# Fitting a nanobody to Hbal_2912

A lysine near the start of the target chain sits in a cradle of acidic side chains supplied by the starting nanobody (VHH). The target is Hbal_2912, a UPF0235 protein from Hirschia, possibly just one domain of it. Every structure and binding effect here is computed, and none is measured.

Target: MSTFWKTRDDDLDIVARVTPNASKDAVEAPEQDAAGRTYLKLRVRAIPDKGKANKAVEKLLASHFNLPKSKVAVVKGSTDRLKTIRISDGADLSSQLAEKYGDRHGDKN

Starting nanobody: QVQLQESGGGLVQAGGSLRLSCAASGSLRRLEDMGWYRQAPGKEREQVAGIDSDGNTYYADSVKGRFTISRDNDTVYLQMNSLKPEDTAVYYCAADDVPLWLYSGSADYWGQGTQVTVSS

Modelled complex:
Amino acid sequence: MSTFWKTRDDDLDIVARVTPNASKDAVEAPEQDAAGRTYLKLRVRAIPDKGKANKAVEKLLASHFNLPKSKVAVVKGSTDRLKTIRISDGADLSSQLAEKYGDRHGDKN
Amino acid sequence: QVQLQESGGGLVQAGGSLRLSCAASGSLRRLEDMGWYRQAPGKEREQVAGIDSDGNTYYADSVKGRFTISRDNDTVYLQMNSLKPEDTAVYYCAADDVPLWLYSGSADYWGQGTQVTVSS
């Protein structure tokens, strides 16, 4: 079963589906599509205009993980609802994510 | 700088099999996502199958159970069984160094394509 995050060297990449024009900024539970691919769900109030949604996503995830905004960037899908967000030097967050969302390696209670 | 070279296309009777291969070169780091798209005449390019660096796979509904994607480092394969005339298309190898295309159907690196023709 796939997960929505992956470490790459010292960084962490997150695959997310973003709903702009939402009533609130929120990180929601991950969801799996019919093909078994998993993504993190994000809602942002920002309109989907010229990177405003991307800036809101970066700010939301930085706040969620208690990180400086400068460490969080949308690196793929800047004009799509499906995005890859990179957290610079975020590889050590993988244990926190595994504990909260459970991957196969660390999924035992 | 990443270059993708497809091989294995050709003409096959309906119900037959083909195996496509794609080798990547020029990448400074292991590619994250690799996979296959196809485009039939007069149609939009569609994602067929994908595989990431951990071996997680994606298949379009139209090919599930018939096609199998596999990977050895930066070489990706597509085993196509039980081929149908509607599988006739140019098949493109695609790759990306970030983990998005398995979900969005978009990739940064593309091969030139190999023709697959399935006769009835």
């Amino acid at each position: 079963m796939s997960t929505f995050w992956k470490t790459r060297d010292d960084d962490l990449d997150i695959v997310a589906r973003v709903t702009p024009n939402a009533s609130k900024d929120a990180v929601e539970a991950p969801e799996q599509d019919a093909a078994g691919r998993t993504y993190l769900k994000l809602r942002v109030r920002a309109i989907p205009d010229k990177g405003k949604a991307n800036k809101a996503v970066e700010k939301l995830l930085a706040s969620h993980f208690n990180l400086p905004k400068s460490k969080v960037a949308v690196v793929k899908g800047s004009t799509d609802r499906l995005k890859t967000i990179r957290i610079s030097d975020g590889a050590d967050l993988s244990s926190q994510l595994a504990e909260k969302y459970g991957d196969r390696h660390g999924d035992k209670n | 700088q990443v270059q993708l070279q497809e091989s294995g296309g050709g003409l096959v009777q309906a119900g037959g099999s083909l195996r496509l291969s794609c080798a990547a070169s020029g990448s400074l780091r292991r590619l994250e996502d690799m996979g296959w798209y196809r485009q039939a005449p007069g149609k939009e390019r569609e994602q067929v199958a994908g595989i990431d660096s951990d071996g997680n796979t994606y298949y379009a509904d139209s090919v599930k159970g018939r096609f199998t994607i596999s990977r050895d480092n930066d070489t990706v394969y597509l085993q196509m069984n039980s081929l149908k005339p509607e599988d006739t298309a140019v098949y493109y190898c695609a790759a990306d160094d970030v983990p998005l295309w398995l979900y969005s159907g978009s990739a940064d690196y593309w091969g030139q394509g190999t023709q697959v023709t399935v006769s009835s």

Numbering runs sequentially along each chain, without an antibody scheme. Edits always change the nanobody, and each design is compared with its parent, the best design so far.

## 1. N56Q and Y58K

In CDR2, N56 rests against target S2, and Y58 against target A35 and R37. What happens with a longer amide and a lysine?

Prediction: The design comes out behind, with no reliable pose. Trading an aromatic ring for a positive charge beside R37 may be the problem, though the edits are not separated.

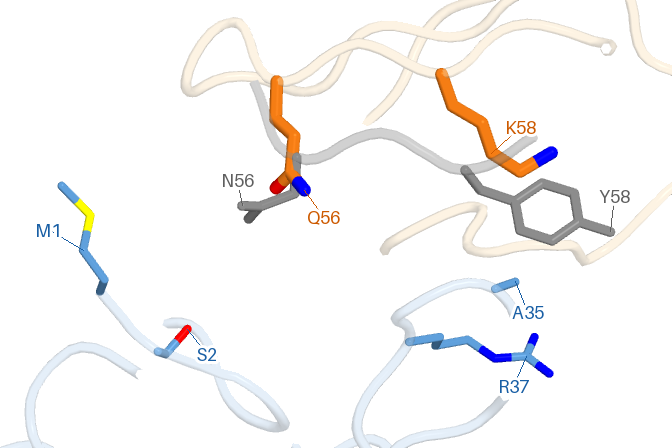
N56Q and Y58K near target S2, A35 and R37, with old side chains gray, new ones orange and target residues blue. Each close-up shows one of several predicted models, with close polar atoms joined by dashes; the text counts only contacts that most of the models share.

## 2. R29Q, L100E and S104V

R29 in CDR1 forms a salt bridge with target D9 and lies against the like-charged R8. In CDR3, L100 touches target K76, L82 and K83, while S104 has no steady partner. How does this trio fare?

Prediction: The effect is negative, and the binder's placement is uncertain. Giving up the D9 bridge could hurt, as could crowding a charge against L82.

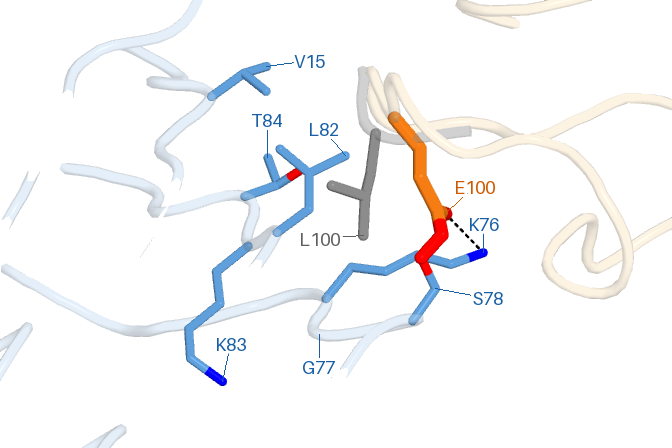
L100E near target K76, L82 and K83.

## 3. E32W, T57S and Y103D

E32 in CDR1 bridges to target K6 and R8, T57 in CDR2 grazes target A35, and Y103 in CDR3 lies on target R37 and L82. Is it useful to swap where the acid and the aromatic sit?

Prediction: The parent stays ahead, and no dependable pose emerges. Tryptophan cannot replace E32's charge pairing, which is one plausible cause.

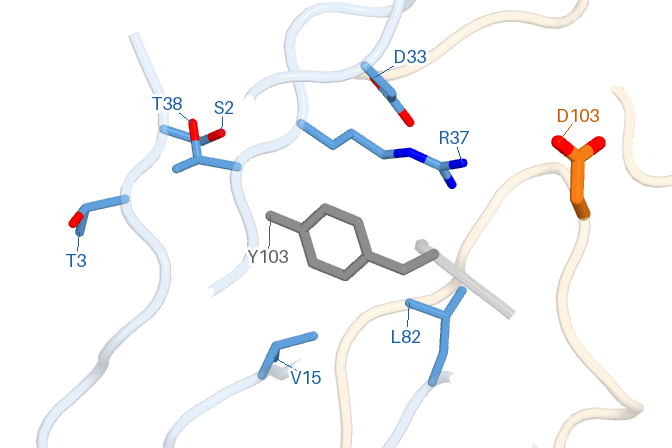
Y103D laid onto the parent's pose, near target D33, R37 and L82.

## 4. R30T, Y58W and Y59T

R30 in CDR1 makes a backbone hydrogen bond to target R8. Y58 covers target A35 and R37, and its neighbor Y59 has no steady contact. What do two threonines and a larger ring bring?

Prediction: A large positive effect makes this the new parent. W58 keeps both partners, T59 brushes A35, and T30 has no steady contact. Binder D52 settles against target K6, while the E32 bridge to R8 and the Y103 contact with R37 disappear. The broader ring may cover its patch better, and removing an arginine may ease repulsion from this basic surface.

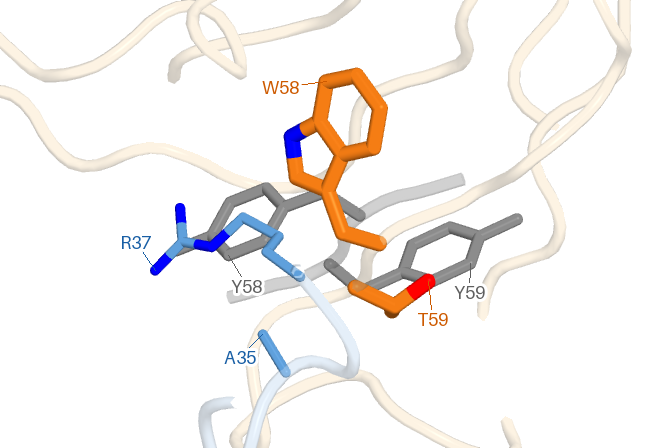
Y58W and Y59T beside target A35 and R37.

## 5. D54L, D97M and L100I

D54 in CDR2 pairs with target K6, D97 in CDR3 makes a backbone hydrogen bond to target R8, and L100 lies on target K76, L82 and K83. How does a greasier surface do?

Prediction: It falls far behind and has no trustworthy pose. Removing two acids probably weakens the charge match.

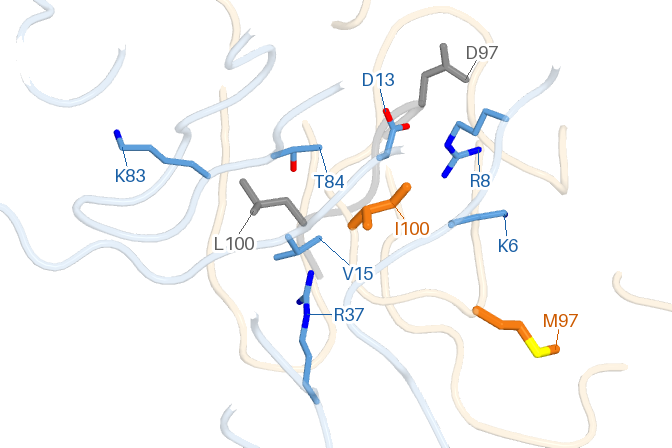
L100I and D97M near target R8, K83 and T84.

## 6. L100Q, Y103D and S106A

Along CDR3, L100 meets target K76, L82 and K83, Y103 now touches target D80 and L82, and S106 makes a backbone hydrogen bond to K76. What follows from an amide, an acid and an alanine?

Prediction: The design comes out ahead and becomes the parent. Q100 keeps K76 and L82 and hydrogen-bonds to target S78. D103 bridges to target R17 and R37 and hydrogen-bonds to Y39, despite the nearby target acid D33. A106 loses the K76 bond. The new polar contacts may explain the gain. Y103D also appears in design 3, so an edit cannot be judged by its group alone.

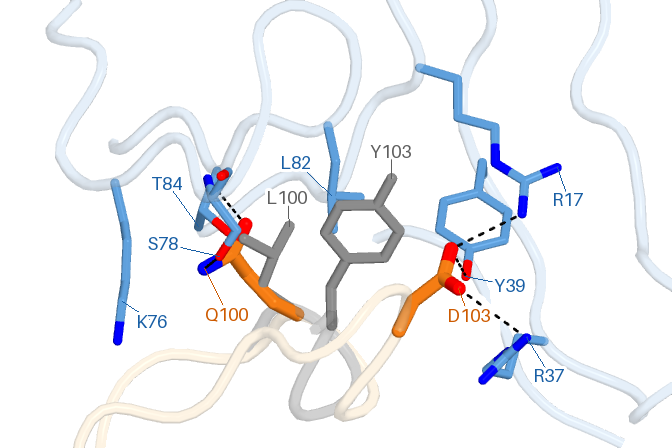
L100Q and Y103D among target R17, R37, Y39 and S78.

## 7. P99L, Q100H and D103Y

P99 in CDR3 nestles against target K6, D13, V15 and T84. Q100 bonds to target S78, and D103 pairs with target R17 and R37. What does a bulkier loop do?

Prediction: The result is essentially level, so the parent stays. L99 keeps only V15 and a backbone bond to T84, and Y103 loses the salt bridges. H100 reaches target K83 and bonds to the L82 backbone. Gains and losses may cancel.

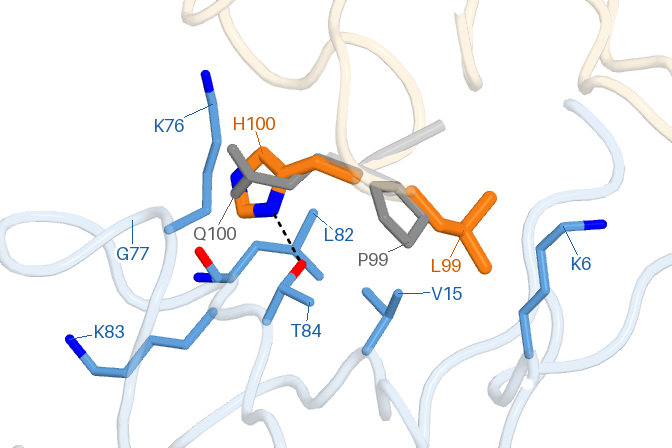
Q100H and P99L near target V15, L82, K83 and T84.

## 8. Q100H and A106S

Q100 touches target K76 and L82 and bonds to S78, while A106 only skims S78 and L82. What if histidine arrives with the original serine?

Prediction: The effect is positive, and both edits carry forward. H100 lies on K76, L82 and K83, hydrogen-bonding to target T84 and the L82 backbone. S106 regains its backbone bond to K76. Histidine's flat, polar ring seems to offer packing and bonding together, though serine may share the credit.

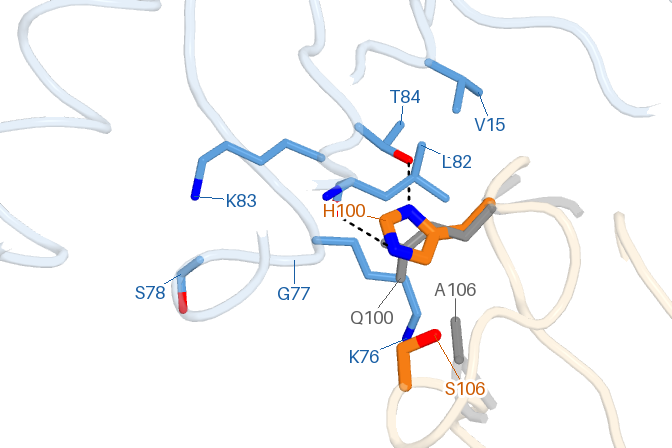
Q100H and A106S near target K76, L82, K83 and T84.

## 9. R29S, E32D and H100F

R29 pairs with target D9, E32 with target K6, and H100 bonds to target L82 and T84. How do two shorter side chains and a nonpolar ring compare?

Prediction: They trail by a wide margin. D32 keeps the K6 bridge, but binder D52 loses its own, and S29 has no steady partner. F100 packs in the same place without hydrogen bonds. These lost polar contacts likely add up.

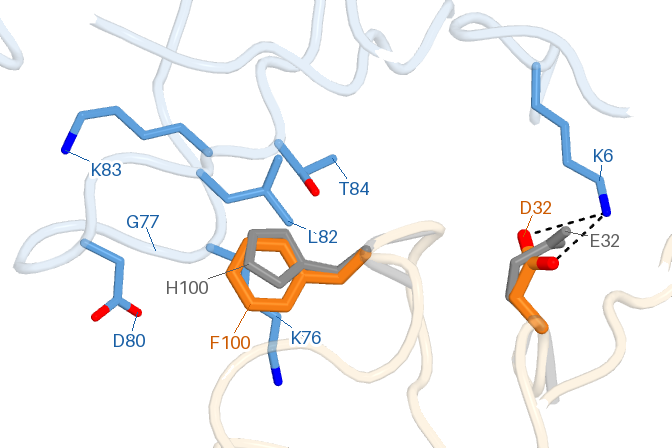
H100F and E32D near target K6, K76, L82 and T84.

## 10. S53E and D108W

S53 in CDR2 just reaches target K6, and D108 in CDR3 forms a salt bridge with target K76. Does it matter which lysine is offered an acid?

Prediction: The effect is strongly negative, and the pose is unresolved. Losing the K76 bridge is a likely cost, although E53 might also crowd the acids already around K6.

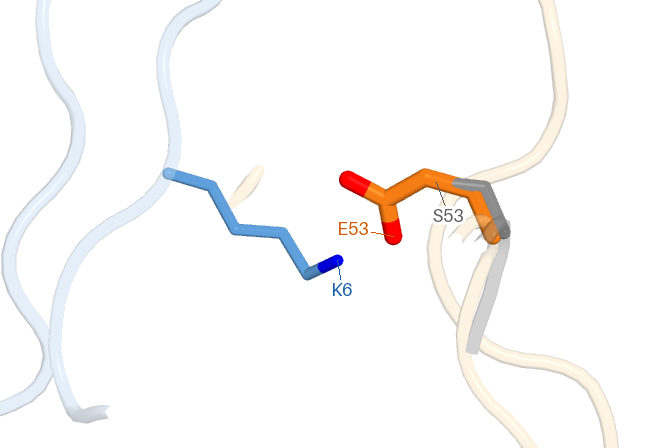
S53E laid onto the parent's pose beside target K6.

## 11. N56S and D103A

N56 lightly touches target M1 and S2. In this parent, D103's only steady contact is target L82. What does trimming both do?

Prediction: Little changes, and the parent is kept. S56 has no steady contact and A103 grazes L82. Neither original side chain appears essential here.

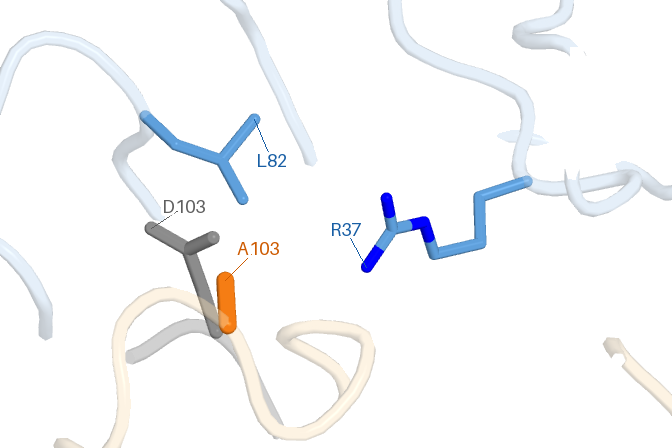
D103A near target R37 and L82.

## 12. N56G, S106P and D108R

N56 skims target M1 and S2, while S106 and D108 both hold target K76. What comes of glycine, proline and a reversed charge?

Prediction: The design lands far behind, with no credible pose. Arginine would be expected to repel K76, and proline may distort the backbone that bonds to it.

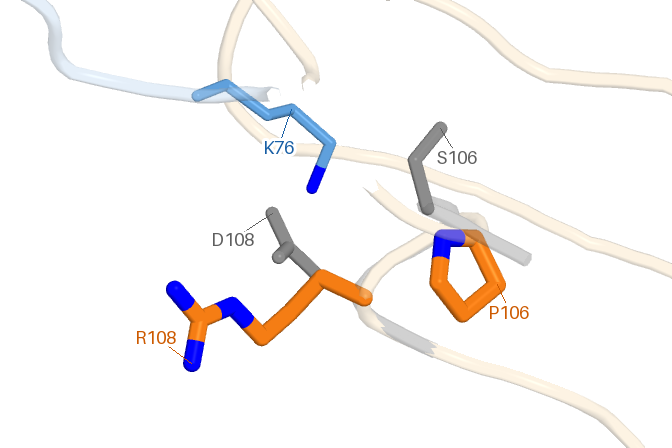
D108R and S106P laid onto the parent's pose beside target K76.

## 13. N56S, P99F and H100F

N56 is at the edge near target S2, P99 sits on target D13, V15 and T84, and H100 bonds to target L82 and T84. How does a serine with two phenylalanines fare?

Prediction: The effect is negative. F99 reaches target F4, W5 and K6 but leaves D13, and F100 packs without hydrogen bonds. Since N56S is tolerated in design 11, the phenylalanines are the likelier cause.

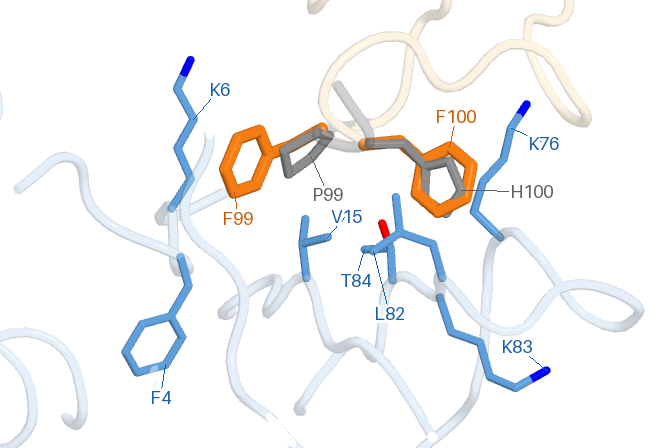
H100F and P99F near target F4, V15, L82 and T84.

## 14. W101D

W101 in CDR3 lies against target S2, R37 and T38 and hydrogen-bonds to the T38 backbone. What does an acid do beside that arginine?

Prediction: This single edit puts the design far behind and leaves its pose uncertain. Aspartate is probably too small to fill the space, and costly to bury there.

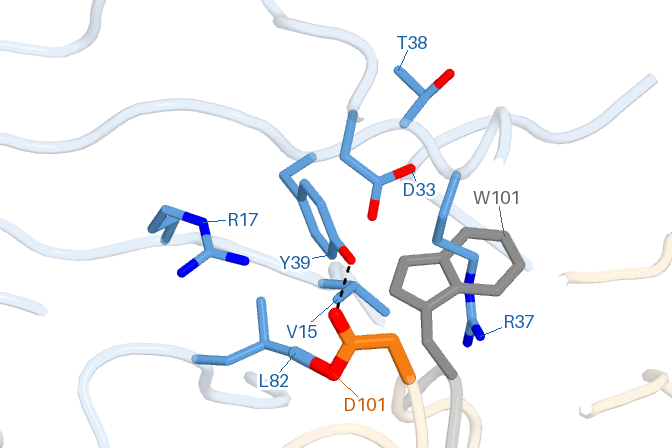
W101D near target V15, R37 and T38.

## 15. W101Y

The parent's W101 still touches target S2, R37 and T38. What about a smaller ring bearing a hydroxyl?

Prediction: Tyrosine comes out ahead and carries forward. Y101 keeps R37, T38 and the backbone bond, adds packing on target V15, and hydrogen-bonds to S2. The position seems to suit an aromatic ring with a well-placed polar group.

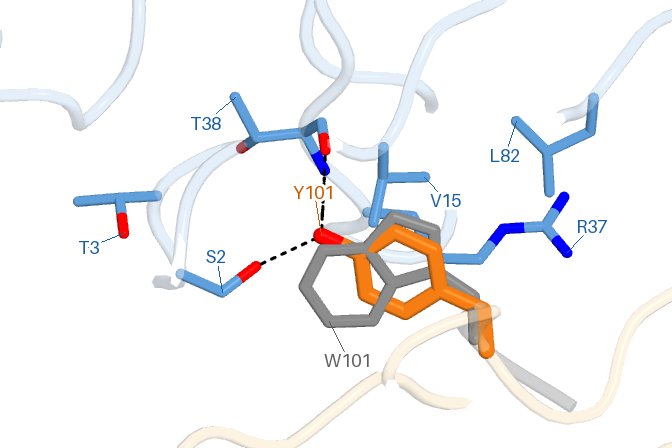
W101Y among target S2, V15, R37 and T38.

## 16. D52N, D54L and T57Y

In CDR2, D52 and D54 both bridge to target K6, and T57 brushes target A35 and G36. What happens when both acids turn neutral and a ring is added?

Prediction: The effect is negative, so the parent stands. N52 loses steady contact, L54 merely rests on K6, and Y57 hardly reaches A35. Packing apparently does not make up for the lost charge pairs.

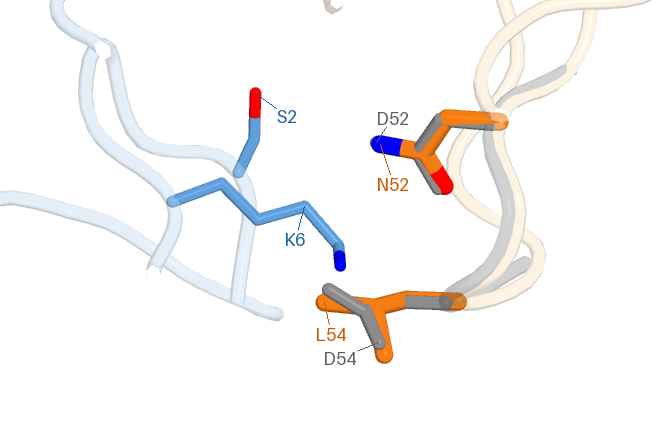
D54L and D52N near target S2 and K6.

## What this target wants

Design 15 is the overall best, far ahead of the start in the prediction and with a confidently modelled interface. It carries R30T, Y58W, Y59T, L100H, W101Y and Y103D.

Final nanobody: QVQLQESGGGLVQAGGSLRLSCAASGSLRTLEDMGWYRQAPGKEREQVAGIDSDGNTWTADSVKGRFTISRDNDTVYLQMNSLKPEDTAVYYCAADDVPHYLDSGSADYWGQGTQVTVSS

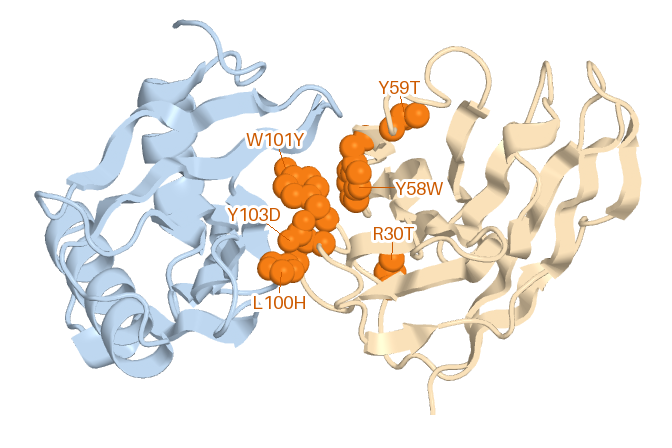
The final complex, with the target pale blue, the binder pale orange and side chains that differ from the start as orange spheres.

The predictions favor acids facing the target's lysines: binder E32, D52 and D54 around K6, and D96 and D108 at K76. Binder R29 supplies the opposite charge for target D9.

At the center of CDR3, they favor compact P99 against target V15 and T84, histidine at 100 to pack and bond along target L82, and tyrosine at 101 against target V15, R37 and T38. S106 adds a backbone bond to K76, and W58 covers target A35 and R37. Binder positions 56 and 103 look more forgiving, even though D103 pairs with R37 in the final model.

The predictions argue against stripping or reversing the acids at K6 and K76, placing phenylalanine at 100, or replacing the ring at 101 with aspartate. Only position 101 is tested alone, so the other preferences are inferred from grouped edits.